# Nanobody substitutions against a replication initiation protein

A tryptophan on a loop, one place from the end of the target chain, marks this site on a replication initiation protein from Pseudomonadota. The site also takes in an isoleucine, a short helix carrying acidic side chains and a loop containing a proline.

Target sequence: DDLHFGVRIAGKERAILAKYIQFNQPHAMFWLGFDVDRIGAAIDWSDRNAPAPTLTITNPENGHAHLLYALKTSVRTAPNGKMKPLKYAAAVENALRKKLGADTGYSGLICKNPNHCHWKIAVWQ

Starting nanobody (VHH): QVQLVESGGGLVQPGGSLRLSCVASGFTSSSLEILWMGWFRQAPGKEREGLSLIWIDGDGTTSYSDSVKGRFTISRDNAKNTVYLQMNSLKPEDTAVYYCVAQVLDNLRGSPYWGQGTQVTVSS

Predicted complex (target, then binder):
């Protein structure tokens, strides 16, 4: 899967929404994101003893999806952030990735834009 | 509550064909909407494997896993809330329990539904 950067909106007319967006702020993590590259990605978490994602964003052509999990409390990722919350978030991310069978090469920085008409979205929580 | 019921499984020789059906029922509210339906299978000792989807809302886009592409065809009859899986050129490796699956929306909130499964056995 090739992920493409970003929304370019600065000062120009908004004629085209970007297909992919950055879903966390630069210095704080609000979401864990996972890339699941298989048919039925939006639903098979329910068969893998994994919690329901907050949101799934599916490519209708191949059934592959990004699964997003909202954190109850954001985790600061800037240099002045605390190490214990960061280590806990990383452990949760690794465990979820394994349960979901998600792509280990996925950066977790950019996801399908849920507002783009190409994707199919579902809210599960 | 939505229910999915599969049928059409059975014993077939290698190279043969079967057609599975899945009927969705139990629409107790007009706000319920099937977004897509599809098929998974589970061979003994393996995890469930997604095979095919068809989008019920919209134009009926289909997708297939590489393991069945070219041999299996998913189709729909929206008037009957039914999807089919036509399975051709069956191999012993296709032996599995086949599950129908659906994503159903209720006021934009999704819920997963899984059928109880139907056995397909490919054996000489």
């Amino acid at each position: 899967d090739d992920l493409h950067f970003g929304v370019r909106i600065a000062g120009k007319e908004r004629a085209i929404l970007a297909k992919y967006i950055q879903f966390n702020q630069p210095h704080a993590m609000f979401w864990l994101g996972f890339d699941v590259d298989r048919i039925g990605a939006a639903i098979d978490w329910s068969d893998r003893n994994a919690p329901a994602p907050t949101l799934t964003i599916t490519n209708p052509e191949n059934g592959h999806a990004h699964l997003l999990y909202a954190l109850k409390t954001s985790v600061r990722t800037a240099p002045n952030g605390k190490m214990k919350p960061l280590k806990y978030a990383a452990a949760v991310e690794n465990a979820l990735r394994k349960k979901l069978g998600a792509d280990t090469g996925y950066s977790g920085l950019i996801c399908k834009n849920p507002n783009h008409c190409h994707w199919k979205i579902a809210v599960w929580q | 509550q939505v229910q999915l019921v599969e049928s059409g499984g059975g014993l077939v020789q290698p190279g043969g064909s079967l057609r599975l059906s899945c009927v969705a029922s139990g629409f107790t509210s007009s706000s319920l909407e099937i977004l897509w339906m599809g098929w998974f299978r589970q061979a003994p000792g393996k995890e469930r494997e997604g095979l095919s989807l068809i989008w019920i809302d919209g134009d009926g886009t289909t997708s297939y896993s590489d393991s069945v592409k070219g041999r299996f065809t998913i189709s729909r009859d929206n008037a009957k809330n039914t999807v089919y899986l036509q399975m051709n050129s069956l191999k012993p490796e296709d032996t599995a329990v086949y599950y129908c699956v659906a994503q159903v929306l209720d006021n934009l909130r999704g819920s997963p539904y899984w059928g109880q499964g139907t056995q397909v056995t490919v054996s000489s």

All structures and outcomes here are computed predictions, with no experimental check. Residues are numbered sequentially along each chain, not by an antibody scheme. Each mutant is built on and compared with the current lead, the best design up to that point.

## 1. Positions 55, 103 and 112

Applied to the starting binder, tryptophan 55 to tyrosine, glutamine 103 to tyrosine and proline 112 to asparagine are together predicted to be highly detrimental to binding. Originally, Trp55 in CDR2 lies against the target's Thr58, Pro60 and Lys120. In CDR3, Gln103 meets target Trp124, and Pro112 nestles among target Ile43, Trp45, Ser46 and Trp124. The mutant cannot be placed reliably on the target, so its contacts cannot single out a cause.

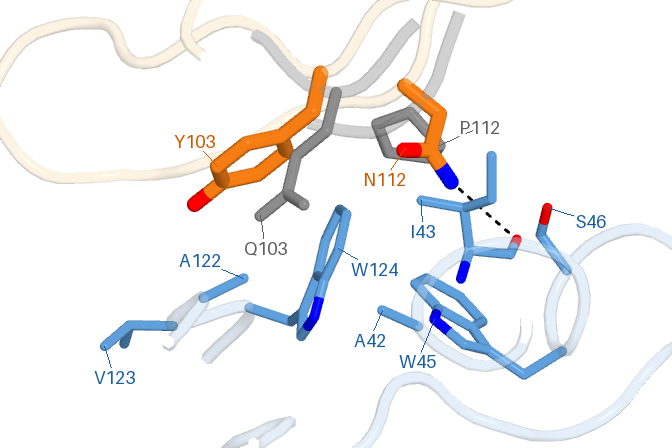
Proline 112 to asparagine and glutamine 103 to tyrosine near target Ile43, Trp45 and Trp124, with old side chains gray, new ones orange and target residues blue. The close-ups each come from a single predicted structure, whose polar contacts are dashed; some don't hold up in repeat predictions, and the text doesn't count them.

## 2. Position 57

With aspartate 57 to lysine in place, the binder is predicted to roughly match the current lead, which is kept. Reversing this CDR2 charge removes a salt bridge to target Lys120. Binder Trp55 also loses its hydrogen bond to the backbone of target Pro60, while binder Thr61 gains contact with that proline. The salt bridge appears dispensable, or its loss is offset.

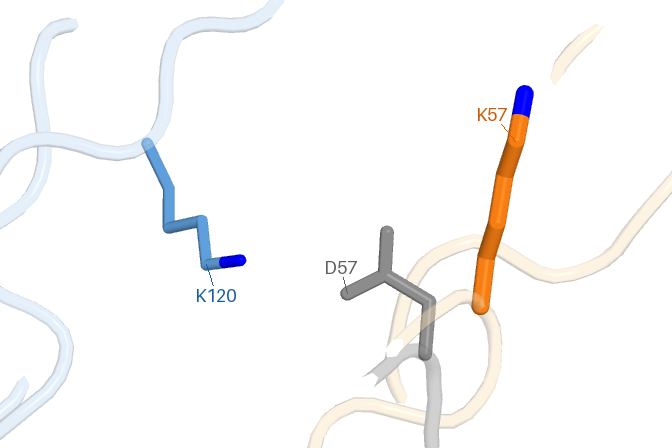
Aspartate 57 to lysine, shown with target Lys120.

## 3. Position 55

For the tryptophan 55 to tyrosine mutant, the predicted strength of binding grows, and it becomes the current lead. The smaller ring keeps contact with target Pro60 and Lys120 but gives up Thr58 and the backbone hydrogen bond. Binder Thr61 now reaches Pro60 as well. Tyrosine may supply enough flat surface for the proline ring and the lysine's hydrocarbon stem while fitting more easily.

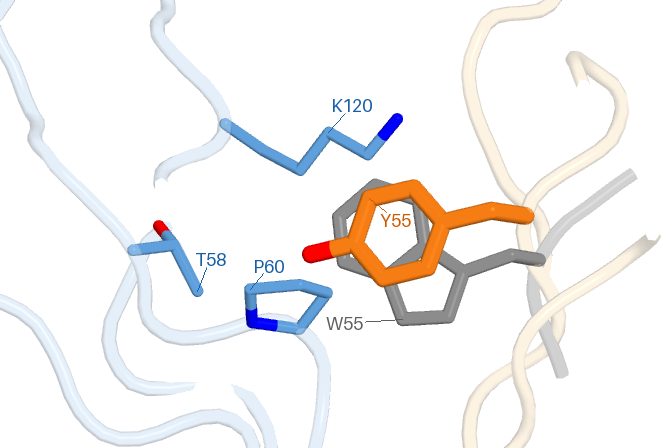
Tryptophan 55 to tyrosine, with target Thr58, Pro60 and Lys120.

## 4. Position 111

Serine 111 to lysine is predicted to be beneficial for binding, and it is carried forward. Both side chains only graze target Trp124 from this CDR3 position, so the contacts do not explain the gain.

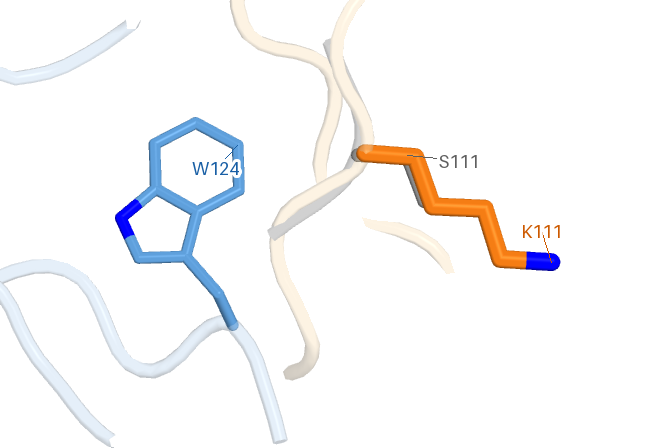
Serine 111 to lysine near target Trp124.

## 5. Position 103

With glutamine 103 to phenylalanine, the modelled binder is about level with the current lead, which stays. The ring keeps target Trp124 and adds the nonpolar Ile43 and Ala122. Binder Leu35 and Leu105 also reach the target, but binder Val101 leaves Ile43, Phe40 leaves target Asp44 and Thr61 leaves target Pro60. The gains and losses may cancel.

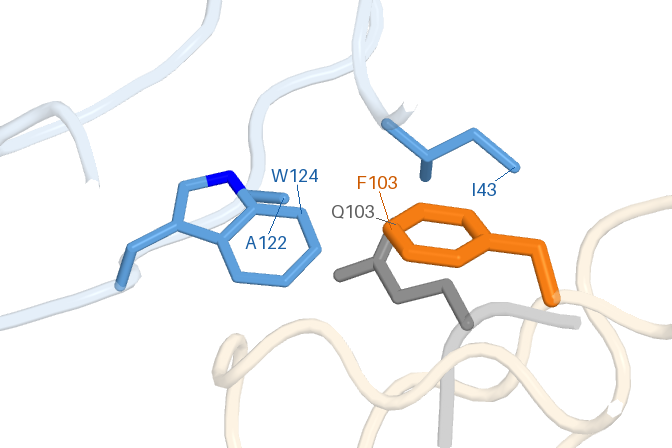
Glutamine 103 to phenylalanine among target Ile43, Ala122 and Trp124.

## 6. Positions 55, 109 and 111

For the mutant combining tyrosine 55 to phenylalanine, arginine 109 to leucine and lysine 111 to valine, predicted binding weakens, and the set is dropped. Phe55 still meets target Pro60 and Lys120, and Val111 remains at the fringe of target Trp124. In CDR3, Leu109 touches target Val123 instead of Trp124 and Gln125. Losing the hydroxyl or either positive charge could matter, but their effects cannot be separated.

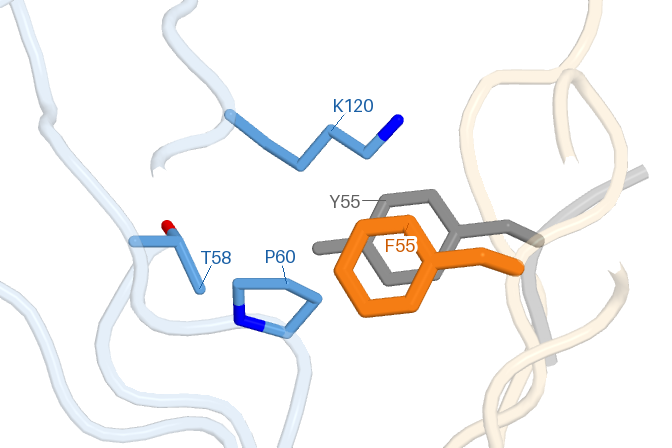
Tyrosine 55 to phenylalanine, with target Thr58, Pro60 and Lys120.

## 7. Position 55

Applied to the current lead, tyrosine 55 to valine is predicted to be very harmful to binding. Valine hardly reaches target Pro60 and Lys120. Although binder Thr61 picks up target Glu61, binder Pro112 loses target Trp45 and Ser46, and binder Trp114 loses target Asp47. An aromatic ring here may help seat the whole nanobody, and Tyr55 stays.

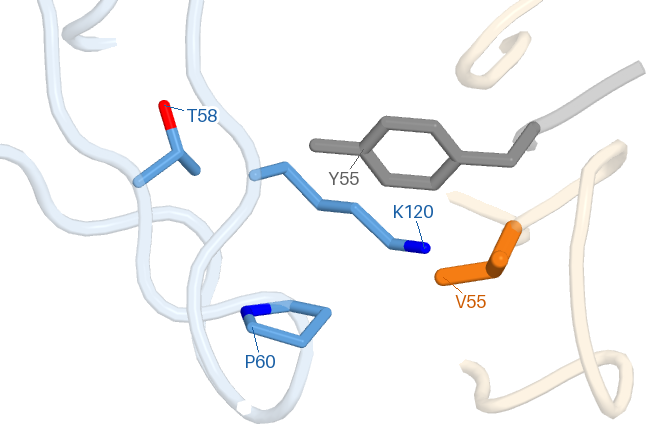
Tyrosine 55 to valine, with target Thr58, Pro60 and Lys120.

## 8. Position 109

With arginine 109 to phenylalanine in place, the binder is expected to do about as well as the current lead, which keeps its arginine. The ring retains target Gln125 and trades Trp124 for Val123. This end of the target does not seem to require a positive charge opposite it.

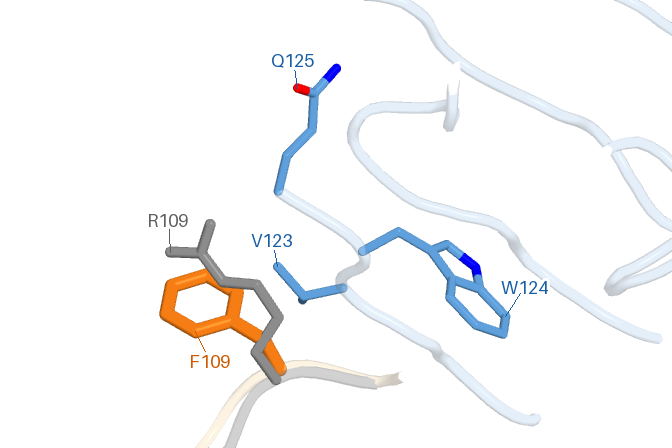
Arginine 109 to phenylalanine beside target Val123, Trp124 and Gln125.

## 9. Positions 61, 103 and 111

For threonine 61 to serine, glutamine 103 to tyrosine and lysine 111 to leucine together, computed binding strength shrinks sharply, and none is kept. Ser61, lacking threonine's methyl group, loses target Pro60, and binder Arg109 loses target Gln125. Tyr103 adds target Ile43 and Ala122, while Leu111 only skims target Trp124. Removing the previously helpful Lys111 may contribute, though this mutant does not isolate it.

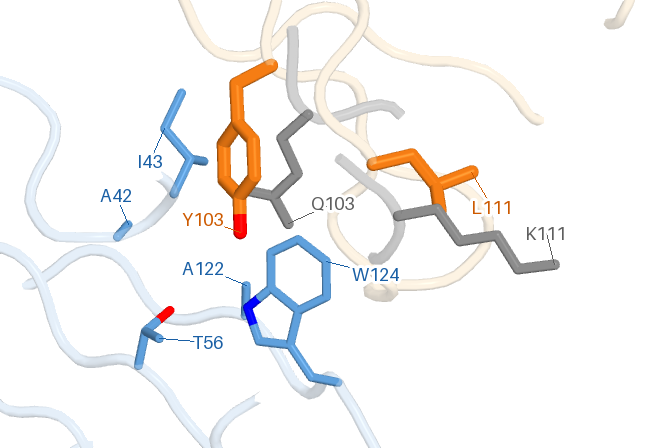
Glutamine 103 to tyrosine and lysine 111 to leucine, with target Ile43, Ala122 and Trp124.

## 10. Position 112

Proline 112 to leucine is predicted to be severely detrimental to binding, so proline stays. Its compact ring sits among target Ile43, Trp45, Ser46 and Trp124, whereas the leucine mutant has no dependable bound arrangement. Hydrophobicity alone seems insufficient, perhaps because proline also restricts the CDR3 backbone.

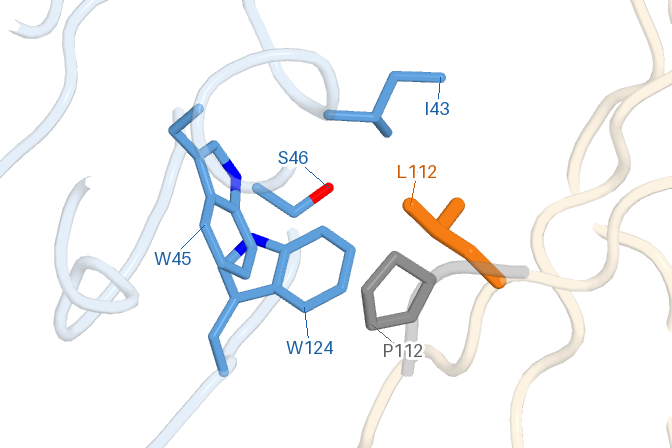
Proline 112 to leucine, with target Ile43, Trp45, Ser46 and Trp124.

## 11. Positions 31, 103 and 109

With serine 31 to glutamate, glutamine 103 to phenylalanine and arginine 109 to tyrosine, the binder roughly matches the current lead in prediction and does not replace it. Position 31 in CDR1 has no lasting target contact either way. Phe103 again spans target Ile43, Ala122 and Trp124, and Tyr109 shifts to target Val123. As in mutant 5, losses may offset the added contacts, here including that between binder Pro112 and target Trp45.

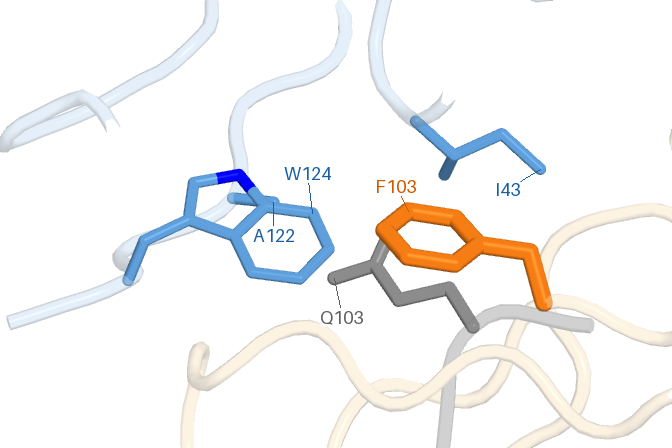
Glutamine 103 to phenylalanine, with target Ile43, Ala122 and Trp124.

## 12. Positions 36, 56 and 105

For tryptophan 36 to serine, isoleucine 56 to leucine and leucine 105 to alanine together, predicted binding strengthens, and all three enter the current lead. Trp36 in CDR1 rests on target Ile43, a contact that serine gives up. Positions 56 in CDR2 and 105 in CDR3 have no consistent target contact before or after. The contacts do not account for the gain, though less bulk might let the loops settle better.

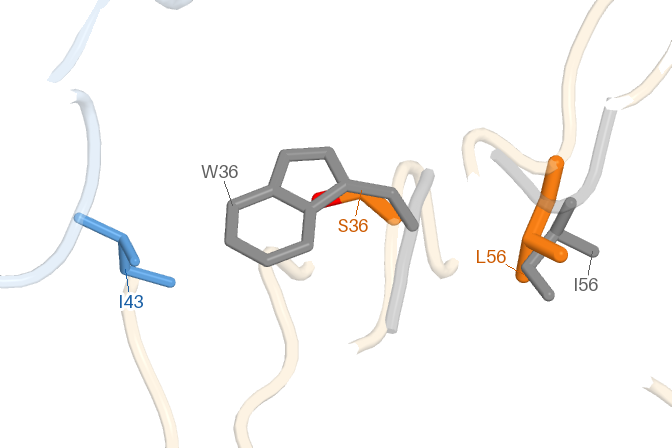
Tryptophan 36 to serine and isoleucine 56 to leucine, shown with target Ile43.

## 13. Positions 56, 103 and 111

Applied together, leucine 56 to isoleucine, glutamine 103 to leucine and lysine 111 to serine are predicted to damage binding greatly, and they are discarded. Locally little changes, and Leu103 still meets target Trp124. Elsewhere, binder Phe40 and Pro112 lose target Ile43, and binder Ser65 loses target Ile39. The cost may reflect poorer cover of these isoleucines and the reversal of the gain at position 111.

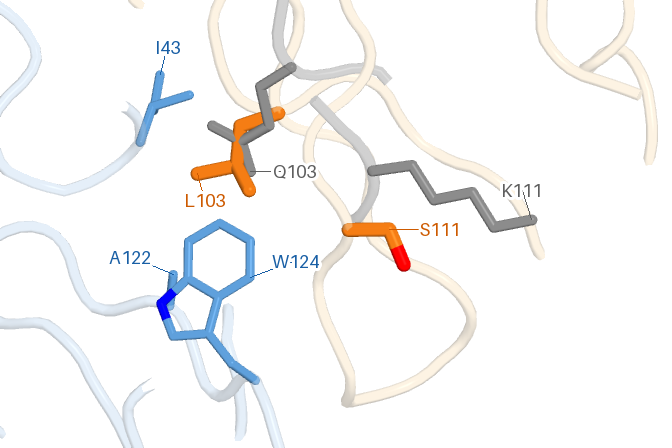
Glutamine 103 to leucine and lysine 111 to serine, with target Ile43, Ala122 and Trp124.

## 14. Position 112

With proline 112 to methionine in place, the binder is predicted to fall far behind the current lead. Methionine keeps target Ile43, Trp45 and Trp124 but misses Ser46. The binder's framework Trp114 gains target Ile43 while losing Asp47 and its hydrogen bond to Ser46. The longer side chain probably disturbs how this stretch meets the target helix.

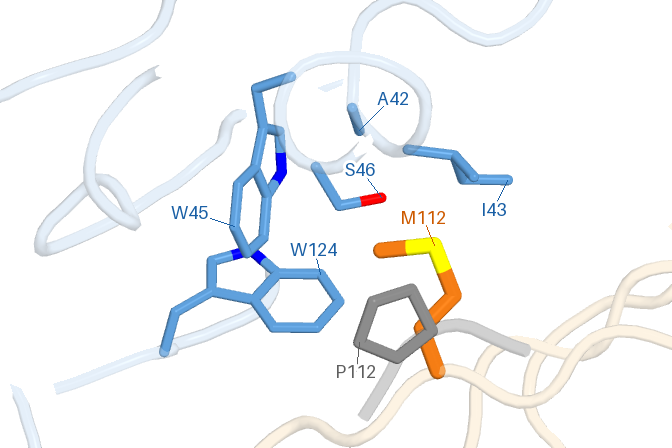
Proline 112 to methionine among target Ile43, Trp45, Ser46 and Trp124.

## 15. Positions 109, 110 and 112

For arginine 109 to asparagine, glycine 110 to methionine and proline 112 to threonine together, modelled binding strength drops steeply. Asn109 only brushes target Gln125, and Thr112 scarcely reaches target Ile43 and Trp124. Met110 touches target Ala122 and Trp124, but glycine's backbone hydrogen bond to target Val123 is gone. Binder Trp114 also loses its bond to target Ser46, suggesting a wider shift around CDR3. The current lead is unchanged.

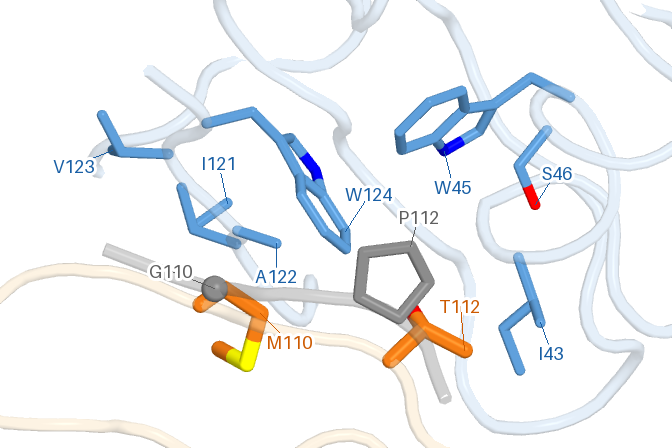
Proline 112 to threonine and glycine 110 to methionine, with target Ile43, Ala122, Val123 and Trp124.

## 16. Position 103

Applied alone, glutamine 103 to tyrosine is predicted to be about neutral for binding, and it is not adopted. Tyrosine keeps target Trp124 and adds Ala122, while binder Arg109 loses Trp124. Like phenylalanine, it seems to redistribute contacts without a net benefit.

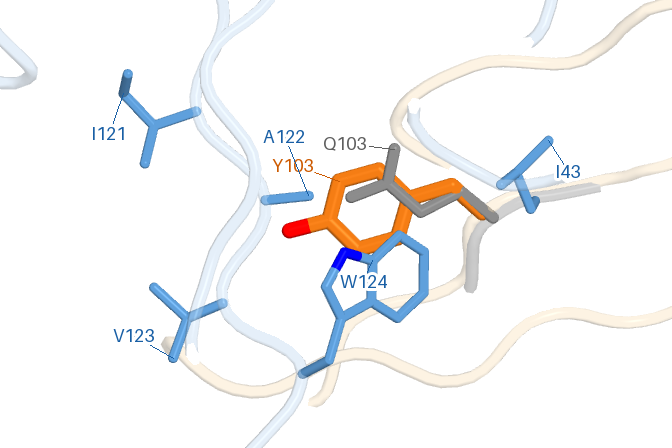
Glutamine 103 to tyrosine near target Ile43, Ala122 and Trp124.

## 17. Position 112

With proline 112 to isoleucine, the binder is predicted to underperform the current lead. Isoleucine holds target Ile43, Trp45 and Trp124 but not Ser46. Binder Trp114 loses target Asp47 yet keeps its hydrogen bond to Ser46, which may be why the penalty is smaller than with methionine.

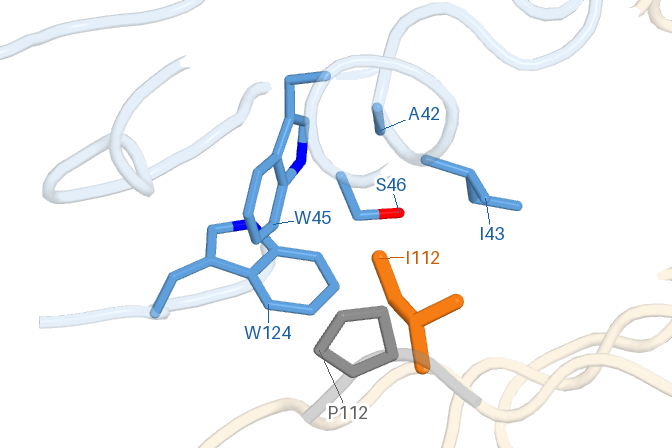
Proline 112 to isoleucine, with target Ile43, Trp45, Ser46 and Trp124.

## 18. Positions 61, 103 and 112

For threonine 61 to serine, glutamine 103 to tyrosine and proline 112 to asparagine together, expected binding strength shrinks greatly. The original residues meet target Pro60, Trp124 and the patch around Ile43, but the mutant has no trustworthy placement. Since Tyr103 alone is tolerated, losing the proline is a likely cause, although Ser61 may contribute.

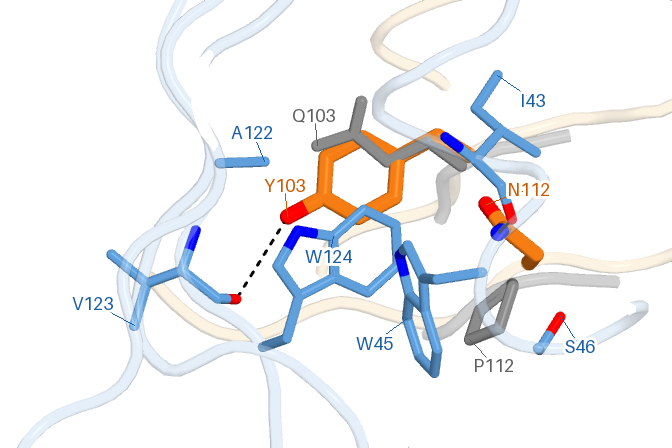
Proline 112 to asparagine and glutamine 103 to tyrosine, with target Ile43, Trp45, Ser46 and Trp124.

## The final design

Mutant 12 is the best overall, with a confidently modelled interface and far better predicted binding than the start. It carries Ser36, Tyr55, Leu56, Ala105 and Lys111.

Final sequence: QVQLVESGGGLVQPGGSLRLSCVASGFTSSSLEILSMGWFRQAPGKEREGLSLIYLDGDGTTSYSDSVKGRFTISRDNAKNTVYLQMNSLKPEDTAVYYCVAQVADNLRGKPYWGQGTQVTVSS

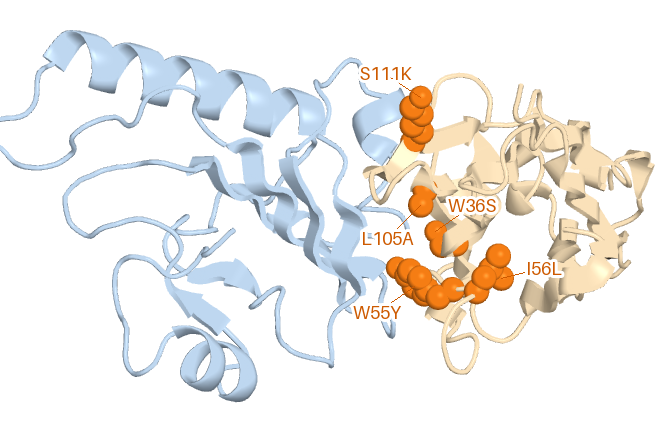
The whole final complex, with the target pale blue, the binder pale orange and side chains that differ from the start as orange spheres.

## What this target wants

The predictions favor proline at binder position 112, against target Ile43, Trp45, Ser46 and Trp124. On either side, the better designs keep hydrogen bonds from binder Gly110 to target Val123 and from binder Trp114 to target Ser46. Opposite target Pro60 and Lys120, position 55 does best with an aromatic ring, tyrosine ahead of tryptophan.

The framework contributes too, although these positions are never varied: binder Phe40 covers target Ile43, and binder Glu47 and Arg48 form salt bridges with target Arg48 and Asp47, respectively. The predictions also favor binder Lys111 and, as a set, Ser36, Leu56 and Ala105, for reasons the contacts leave open.

Aromatic rings at binder positions 103 and 109 are tolerated but bring no clear predicted gain. The clearest changes to avoid are cutting Tyr55 down to valine and replacing Pro112, even with another hydrophobic residue.